# Nanobody replacements against a PIN-family toxin component

The target is a putative toxin component of a bacterial toxin-antitoxin system, from the PIN family; the sequence may be one domain of it. The binder is a nanobody, a single antibody domain that touches its target mainly through three loops, CDR1 to CDR3. Residues are numbered sequentially along each chain.

Target: MLKVVLDTNIIVSAVAFGRLPANILERAVEGEFINVTSDFILQEVETVLVKKFRWSIQDAQDVITLLLGFSELVKPQVQIVALDYPPDNHILECAIAGKADLIVTGDKKHLLPLKQYEGIRILSVGAFLDWINTVR

Starting binder: QVQLQESGGGLVQPGGSLRLSCAASGSIARIFWMGWYRQAPGKQREQVATINRHGDTDYADSVKGRFTISRDNAKNTVYLQMNSLKPEDTAVYYCNALLIDSGRLPVVSWGQGTQVTVSS

## The site and the starting contacts

Every structure here is a model, and whether a replacement helps, hurts or changes nothing is likewise computed, not measured. Whether any of these designs really binds is unknown.

The modelled site on the target is mostly helical. It offers a greasy strip that includes V15, A22, V29, L66 and F70, and this strip is bordered by acidic residues: E26, E30, D59 and D62. Two loop residues, R19 and W55, lie at its edges.

In the starting design, CDR3 covers the strip with L98, I100, P106 and V108. In CDR1, W33 lies against V15, A22, L25 and E26 and also hydrogen-bonds to E26, while F32 rests on D62, V63 and L66. The binder's R30 and R53 form salt bridges with the target's acids. This design is the first current lead.

## CDR3 position 100 and its surroundings

The first design carries I100→S, in CDR3. The replacement is expected to hurt badly, and the current lead stays. I100 sits against the target's T65 and L66, whereas S100 keeps no lasting contact with the target. W33 also loses its hydrogen bond to E26, and D56 gains only a contact with F17. The likely reason is that serine is too small and polar to replace a greasy side chain here.

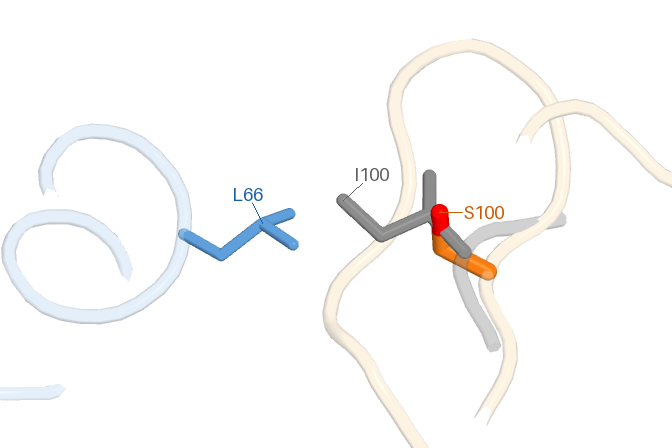
Close-up of I100→S near the target's L66, with the old side chain in gray, the new one in orange and the target in blue. In every panel, a dashed line is a polar contact in that particular model; some don't hold up in repeat predictions, and the text doesn't count them.

The next design combines T50→D + L98→A + P106→G. By the model it is far less likely to bind, so it is set aside. T50, in CDR2, only grazes the target's G18, but L98 and P106 both cover V29 and L66, and P106 extends to G69 and F70. The model no longer places this binder reliably, so no new contacts can be read. Trimming two greasy side chains at once probably matters, though the trio cannot be separated.

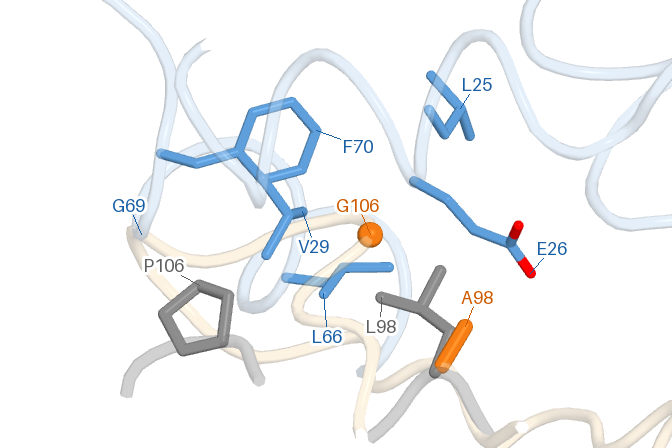
Close-up of P106→G and L98→A, laid onto the earlier design's pose, near the target's V29, L66, G69 and F70.

F32→L + R53→Y + I100→P come together in another design. The modelled interaction gets much weaker, and the lead is unchanged. Before the change, F32 touches D62, V63 and L66, R53 forms salt bridges with D59 and D62, and I100 covers T65 and L66. Afterwards the binding pose is uncertain. Losing a positive charge beside two acids may contribute, but nothing here isolates it.

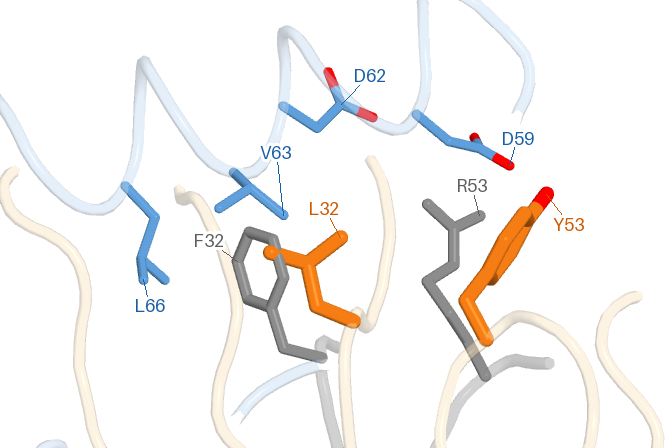
Close-up of F32→L and R53→Y near the target's D59, D62, V63 and L66.

A single replacement, I100→L, returns to CDR3. The modelled interface improves, and this design becomes the current lead. L100 touches the same two target residues as isoleucine did, T65 and L66. Elsewhere, the binder's R104 gains a salt bridge with D62, while L98 lets go of V29. The two side chains are equally greasy and differ only in shape, so the new salt bridge may be part of the gain.

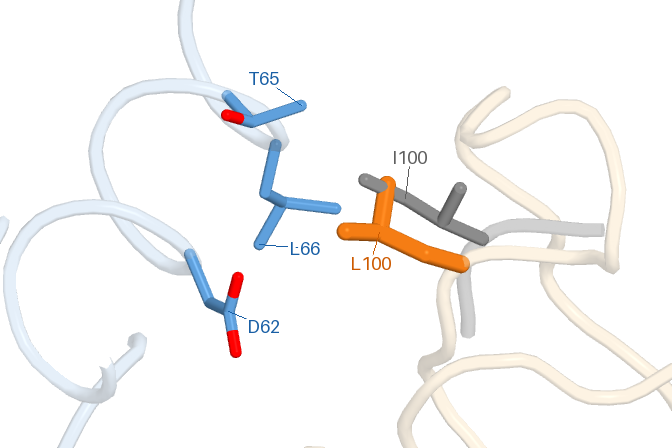
Close-up of I100→L near the target's D62, T65 and L66.

## CDR1, P106 and CDR2 around the acidic edge

The design with R30→N + W33→I + V107→F is expected to hurt badly, and it is not carried forward. In the lead, R30 forms salt bridges with D59 and D62, W33 covers A14, V15, A22 and E26 and hydrogen-bonds to E26, and V107 makes only slight contact with V29. The model gives no dependable pose for the triple change. It removes both a charge and an aromatic ring, either of which could matter.

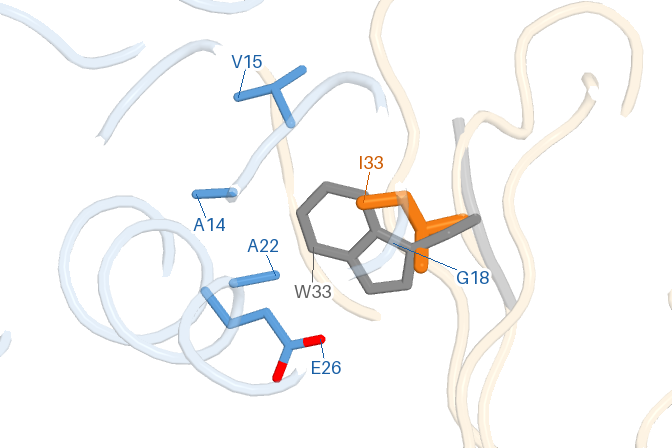
Close-up of W33→I, laid onto the earlier design's pose, near the target's A14, V15, A22 and E26.

P106→V changes one CDR3 residue, and the modelled interface deteriorates sharply. The lead keeps its proline, which lies against V29, G69 and F70. Valine is also greasy and of similar size, yet the complex can no longer be modelled with confidence. Greasiness alone therefore seems not to be enough; proline's rigid ring may be what is missed.

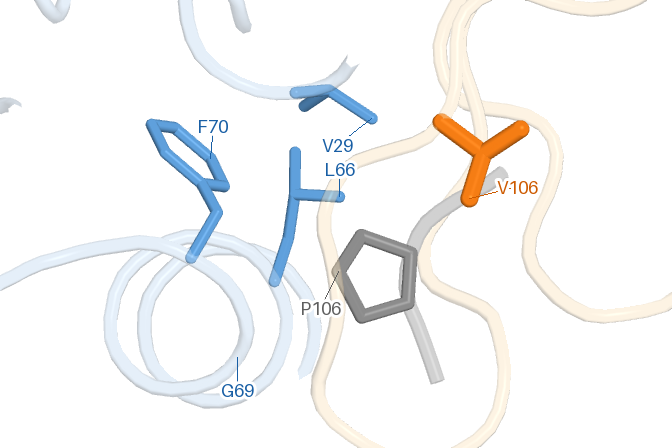
Close-up of P106→V, laid onto the earlier design's pose, near the target's V29, L66, G69 and F70.

In CDR2, H54→F makes the design far less likely to bind, by the model, and the lead stands. H54 rests on the target's W55 and hydrogen-bonds to D59. F54 still rests on W55 but has no hydrogen bond to offer the acid, which is the probable cost. R30 also loses its packing against D62.

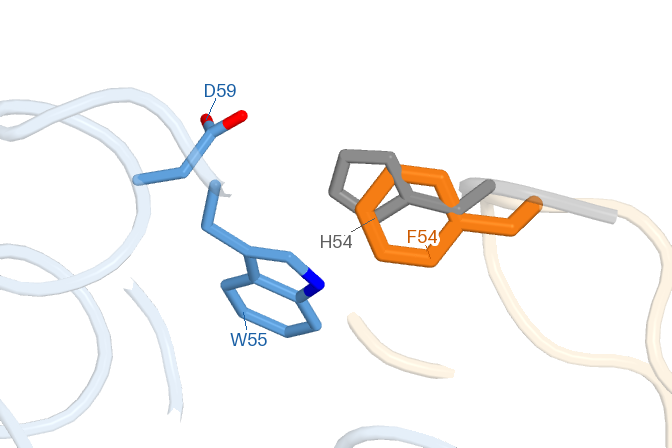
Close-up of H54→F near the target's W55 and D59.

## W33 and L98 over the greasy strip

W33→I is now tried alone. The modelled interaction again gets much weaker, and the lead is kept. This single change is enough to cost the model its confidence in the pose, so the earlier triple design did not need its other two replacements to fail. Isoleucine is greasy but has neither the broad ring that covers A14, V15 and A22 nor a group that can hydrogen-bond to E26.

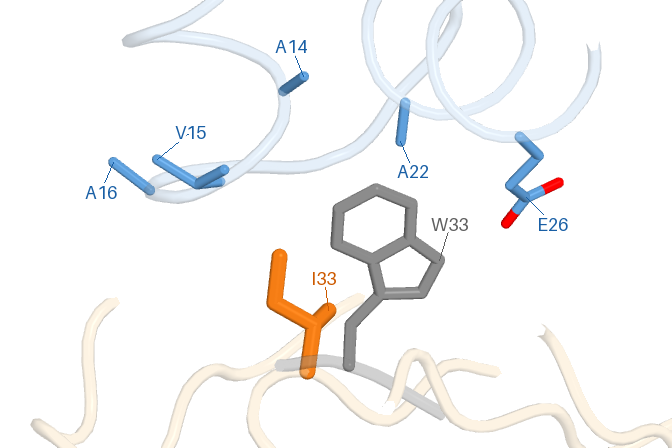
Close-up of W33→I near the target's A14, V15, A16, A22 and E26.

L98→V shortens a CDR3 side chain slightly. It is expected to hurt badly, and the lead does not change. L98 touches the target's L66, and with valine the placement of the binder becomes unreliable. A side chain one carbon shorter may simply not fill the space, although so large an effect is more than this one contact explains.

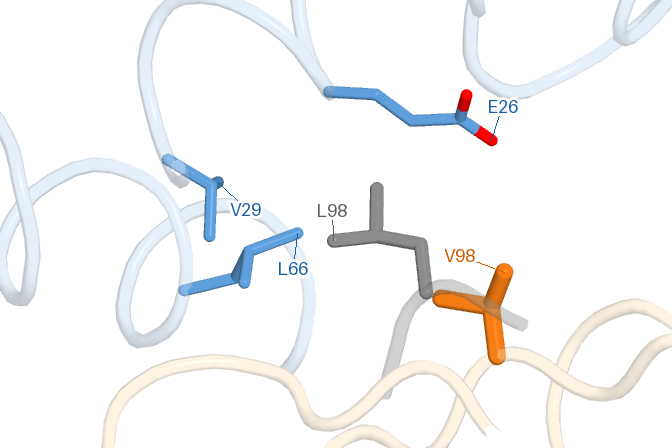
Close-up of L98→V near the target's E26, V29 and L66.

W33→M puts a long, flexible, greasy side chain in CDR1. By the model, this design is far less likely to bind, and it is dropped. As with isoleucine, no trustworthy pose remains. Methionine has the length but not the aromatic ring or the hydrogen bond to E26, which again points to those two features.

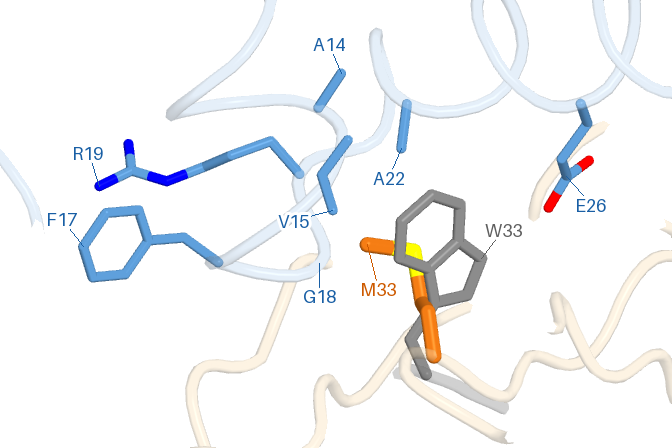
Close-up of W33→M, laid onto the earlier design's pose, near the target's A14, V15, F17, A22 and E26.

## P106 and the neighbouring loops

With P106→N, the modelled interface deteriorates sharply, and the lead remains in place. N106 holds no stable contact with the target, and the whole binder moves. F32 now reaches W55, and W33 reaches A16 and F17, but W33 leaves E26 and T50 loses its hydrogen bond to the backbone of G18. A polar side chain is probably a poor match for V29 and F70.

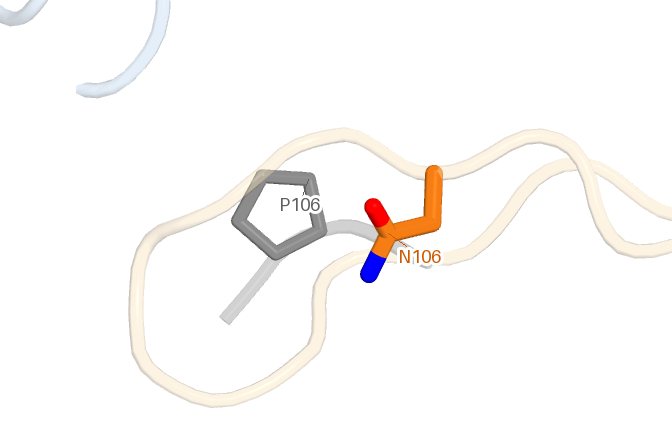
Close-up of P106→N, with the old binder laid onto the new pose and no target residue close enough to be drawn.

P106→S is the smaller polar version, and it too is expected to hurt badly; the proline stays. S106 finds no lasting partner, and the binder shifts again. T50 and W33 pick up contacts with F17, while F32 loses D62 and L66. The likely reason is the same: a small polar group cannot cover a greasy patch.

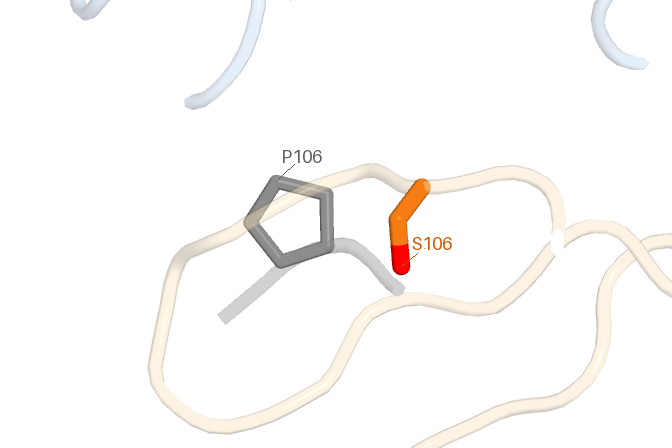
Close-up of P106→S, with the old binder laid onto the new pose and no target residue close enough to be drawn.

F32→N + N52→I + L98→F touches all three loops. The modelled interaction gets much weaker, so the lead holds. F32 had covered D62, V63 and L66, N52 had hydrogen-bonded to the backbone of A16 and touched F17, and L98 had met L66. None of the new contacts can be trusted. Isoleucine at 52 cannot make that hydrogen bond, but the blame cannot be divided among the three.

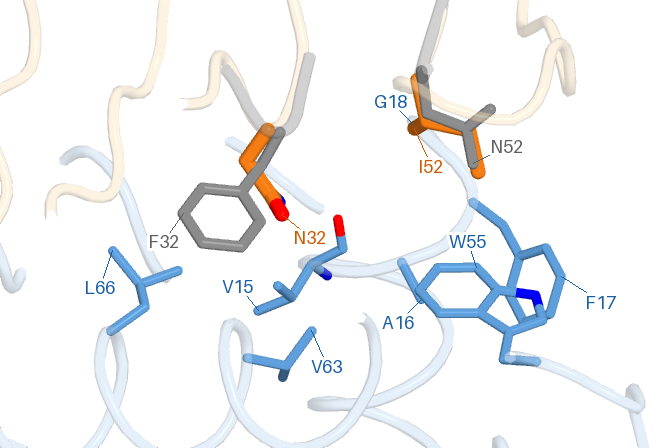
Close-up of N52→I and F32→N, laid onto the earlier design's pose, near the target's A16, F17, W55, V63 and L66.

## Positions 100 and 54, and CDR1 with CDR2

L100→T leaves the design far less likely to bind, by the model, and the leucine is retained. T100 scarcely reaches L66, and R104 loses its salt bridge with D62. New contacts with the target's R19 appear, including a salt bridge from D58, but they do not make up for the loss. Threonine is probably too short and too polar for this spot.

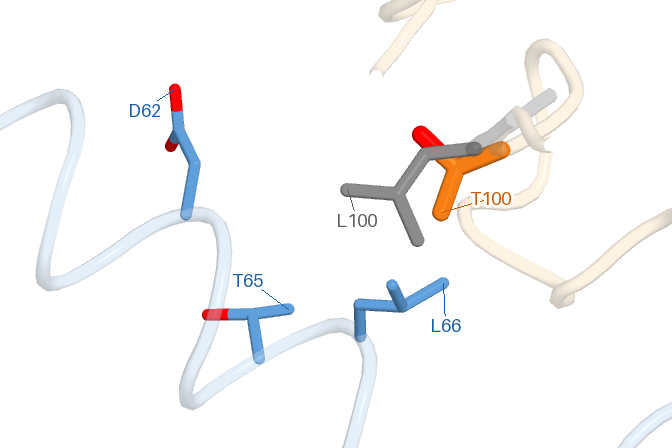
Close-up of L100→T near the target's D62, T65 and L66.

H54→Q returns to CDR2. The modelled interaction gets stronger, and the design becomes the current lead. Q54 keeps both contacts of the histidine, resting on W55 and hydrogen-bonding to D59. Around it, W33 trades packing on E26 for F17, T50 moves its hydrogen bond from the backbone of G18 to that of F17, and W110 hydrogen-bonds to E26. Keeping a polar group beside the acid fits the result, but does not show why glutamine beats histidine.

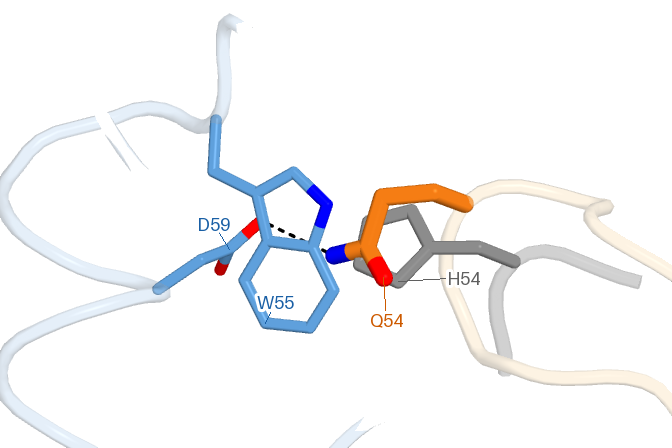
Close-up of H54→Q near the target's W55 and D59.

F32→M + W33→Y + R53→V change CDR1 and CDR2 together. This design is more likely to bind, by the model, and it takes over as the current lead. M32 keeps D62 but gives up V63 and L66. Y33 rests on V15 and E26 and hydrogen-bonds to E26. V53 swaps a salt bridge with D59 for packing on W55 and D59. N96 also gains a hydrogen bond to E26. Tyrosine's ring and polar group suit position 33, but the gain belongs to the trio as a whole.

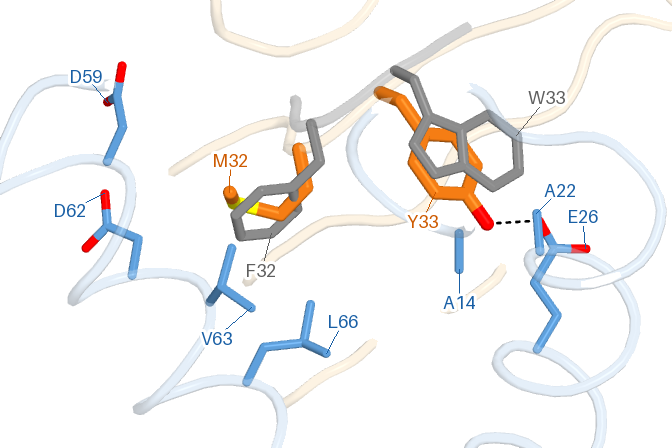
Close-up of W33→Y and F32→M near the target's A22, E26, D59, D62, V63 and L66.

## The best design as a whole

The overall best design is this one, carrying F32→M, W33→Y, R53→V, H54→Q and I100→L. It is predicted to bind far better than the starting design, through an interface modelled with confidence.

Final binder: QVQLQESGGGLVQPGGSLRLSCAASGSIARIMYMGWYRQAPGKQREQVATINVQGDTDYADSVKGRFTISRDNAKNTVYLQMNSLKPEDTAVYYCNALLLDSGRLPVVSWGQGTQVTVSS

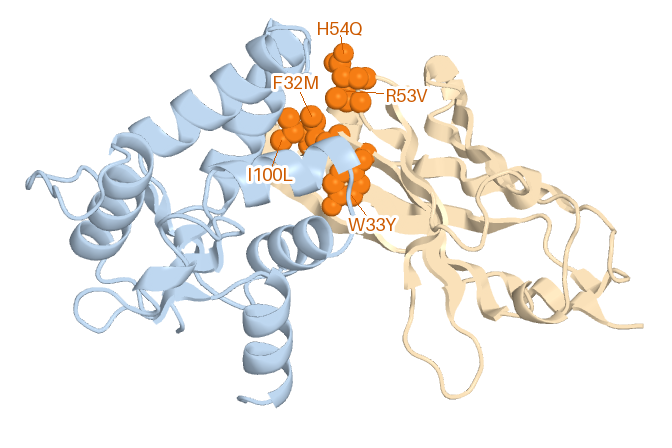
The whole final complex, with the target in pale blue, the binder in pale orange and the side chains that differ from the start as orange spheres.

## What this target wants from a binder

The predictions favor a greasy CDR3 surface against the target's V29, T65, L66 and F70. Position 100 wants leucine: isoleucine is modelled as weaker, and serine and threonine as much weaker. Position 98 favors leucine; valine alone hurts, while alanine and phenylalanine fail only in combinations. Position 106 favors proline, since valine, asparagine and serine each hurt on their own.

Position 33 seems to need an aromatic ring that can also hydrogen-bond to E26. Tryptophan and, in combination, tyrosine serve; isoleucine and methionine do not. Position 54 favors a polar side chain that can lie on W55. Glutamine does better than histidine, and phenylalanine does much worse, though the hydrogen bond to D59 is no longer seen in the final model.

Other lessons are looser. R30 and R104 form salt bridges with the target's acids in the final model, and keeping them looks prudent, although R30 was replaced only alongside other residues and R104 never was. Arginine at 53 appears dispensable, given that valine is accepted there in a successful trio. N52, which hydrogen-bonds to the backbone of A16, is also best left alone, with the same caution. Above all, the predictions advise against small or polar side chains over the greasy strip, and against assuming that any greasy side chain will do.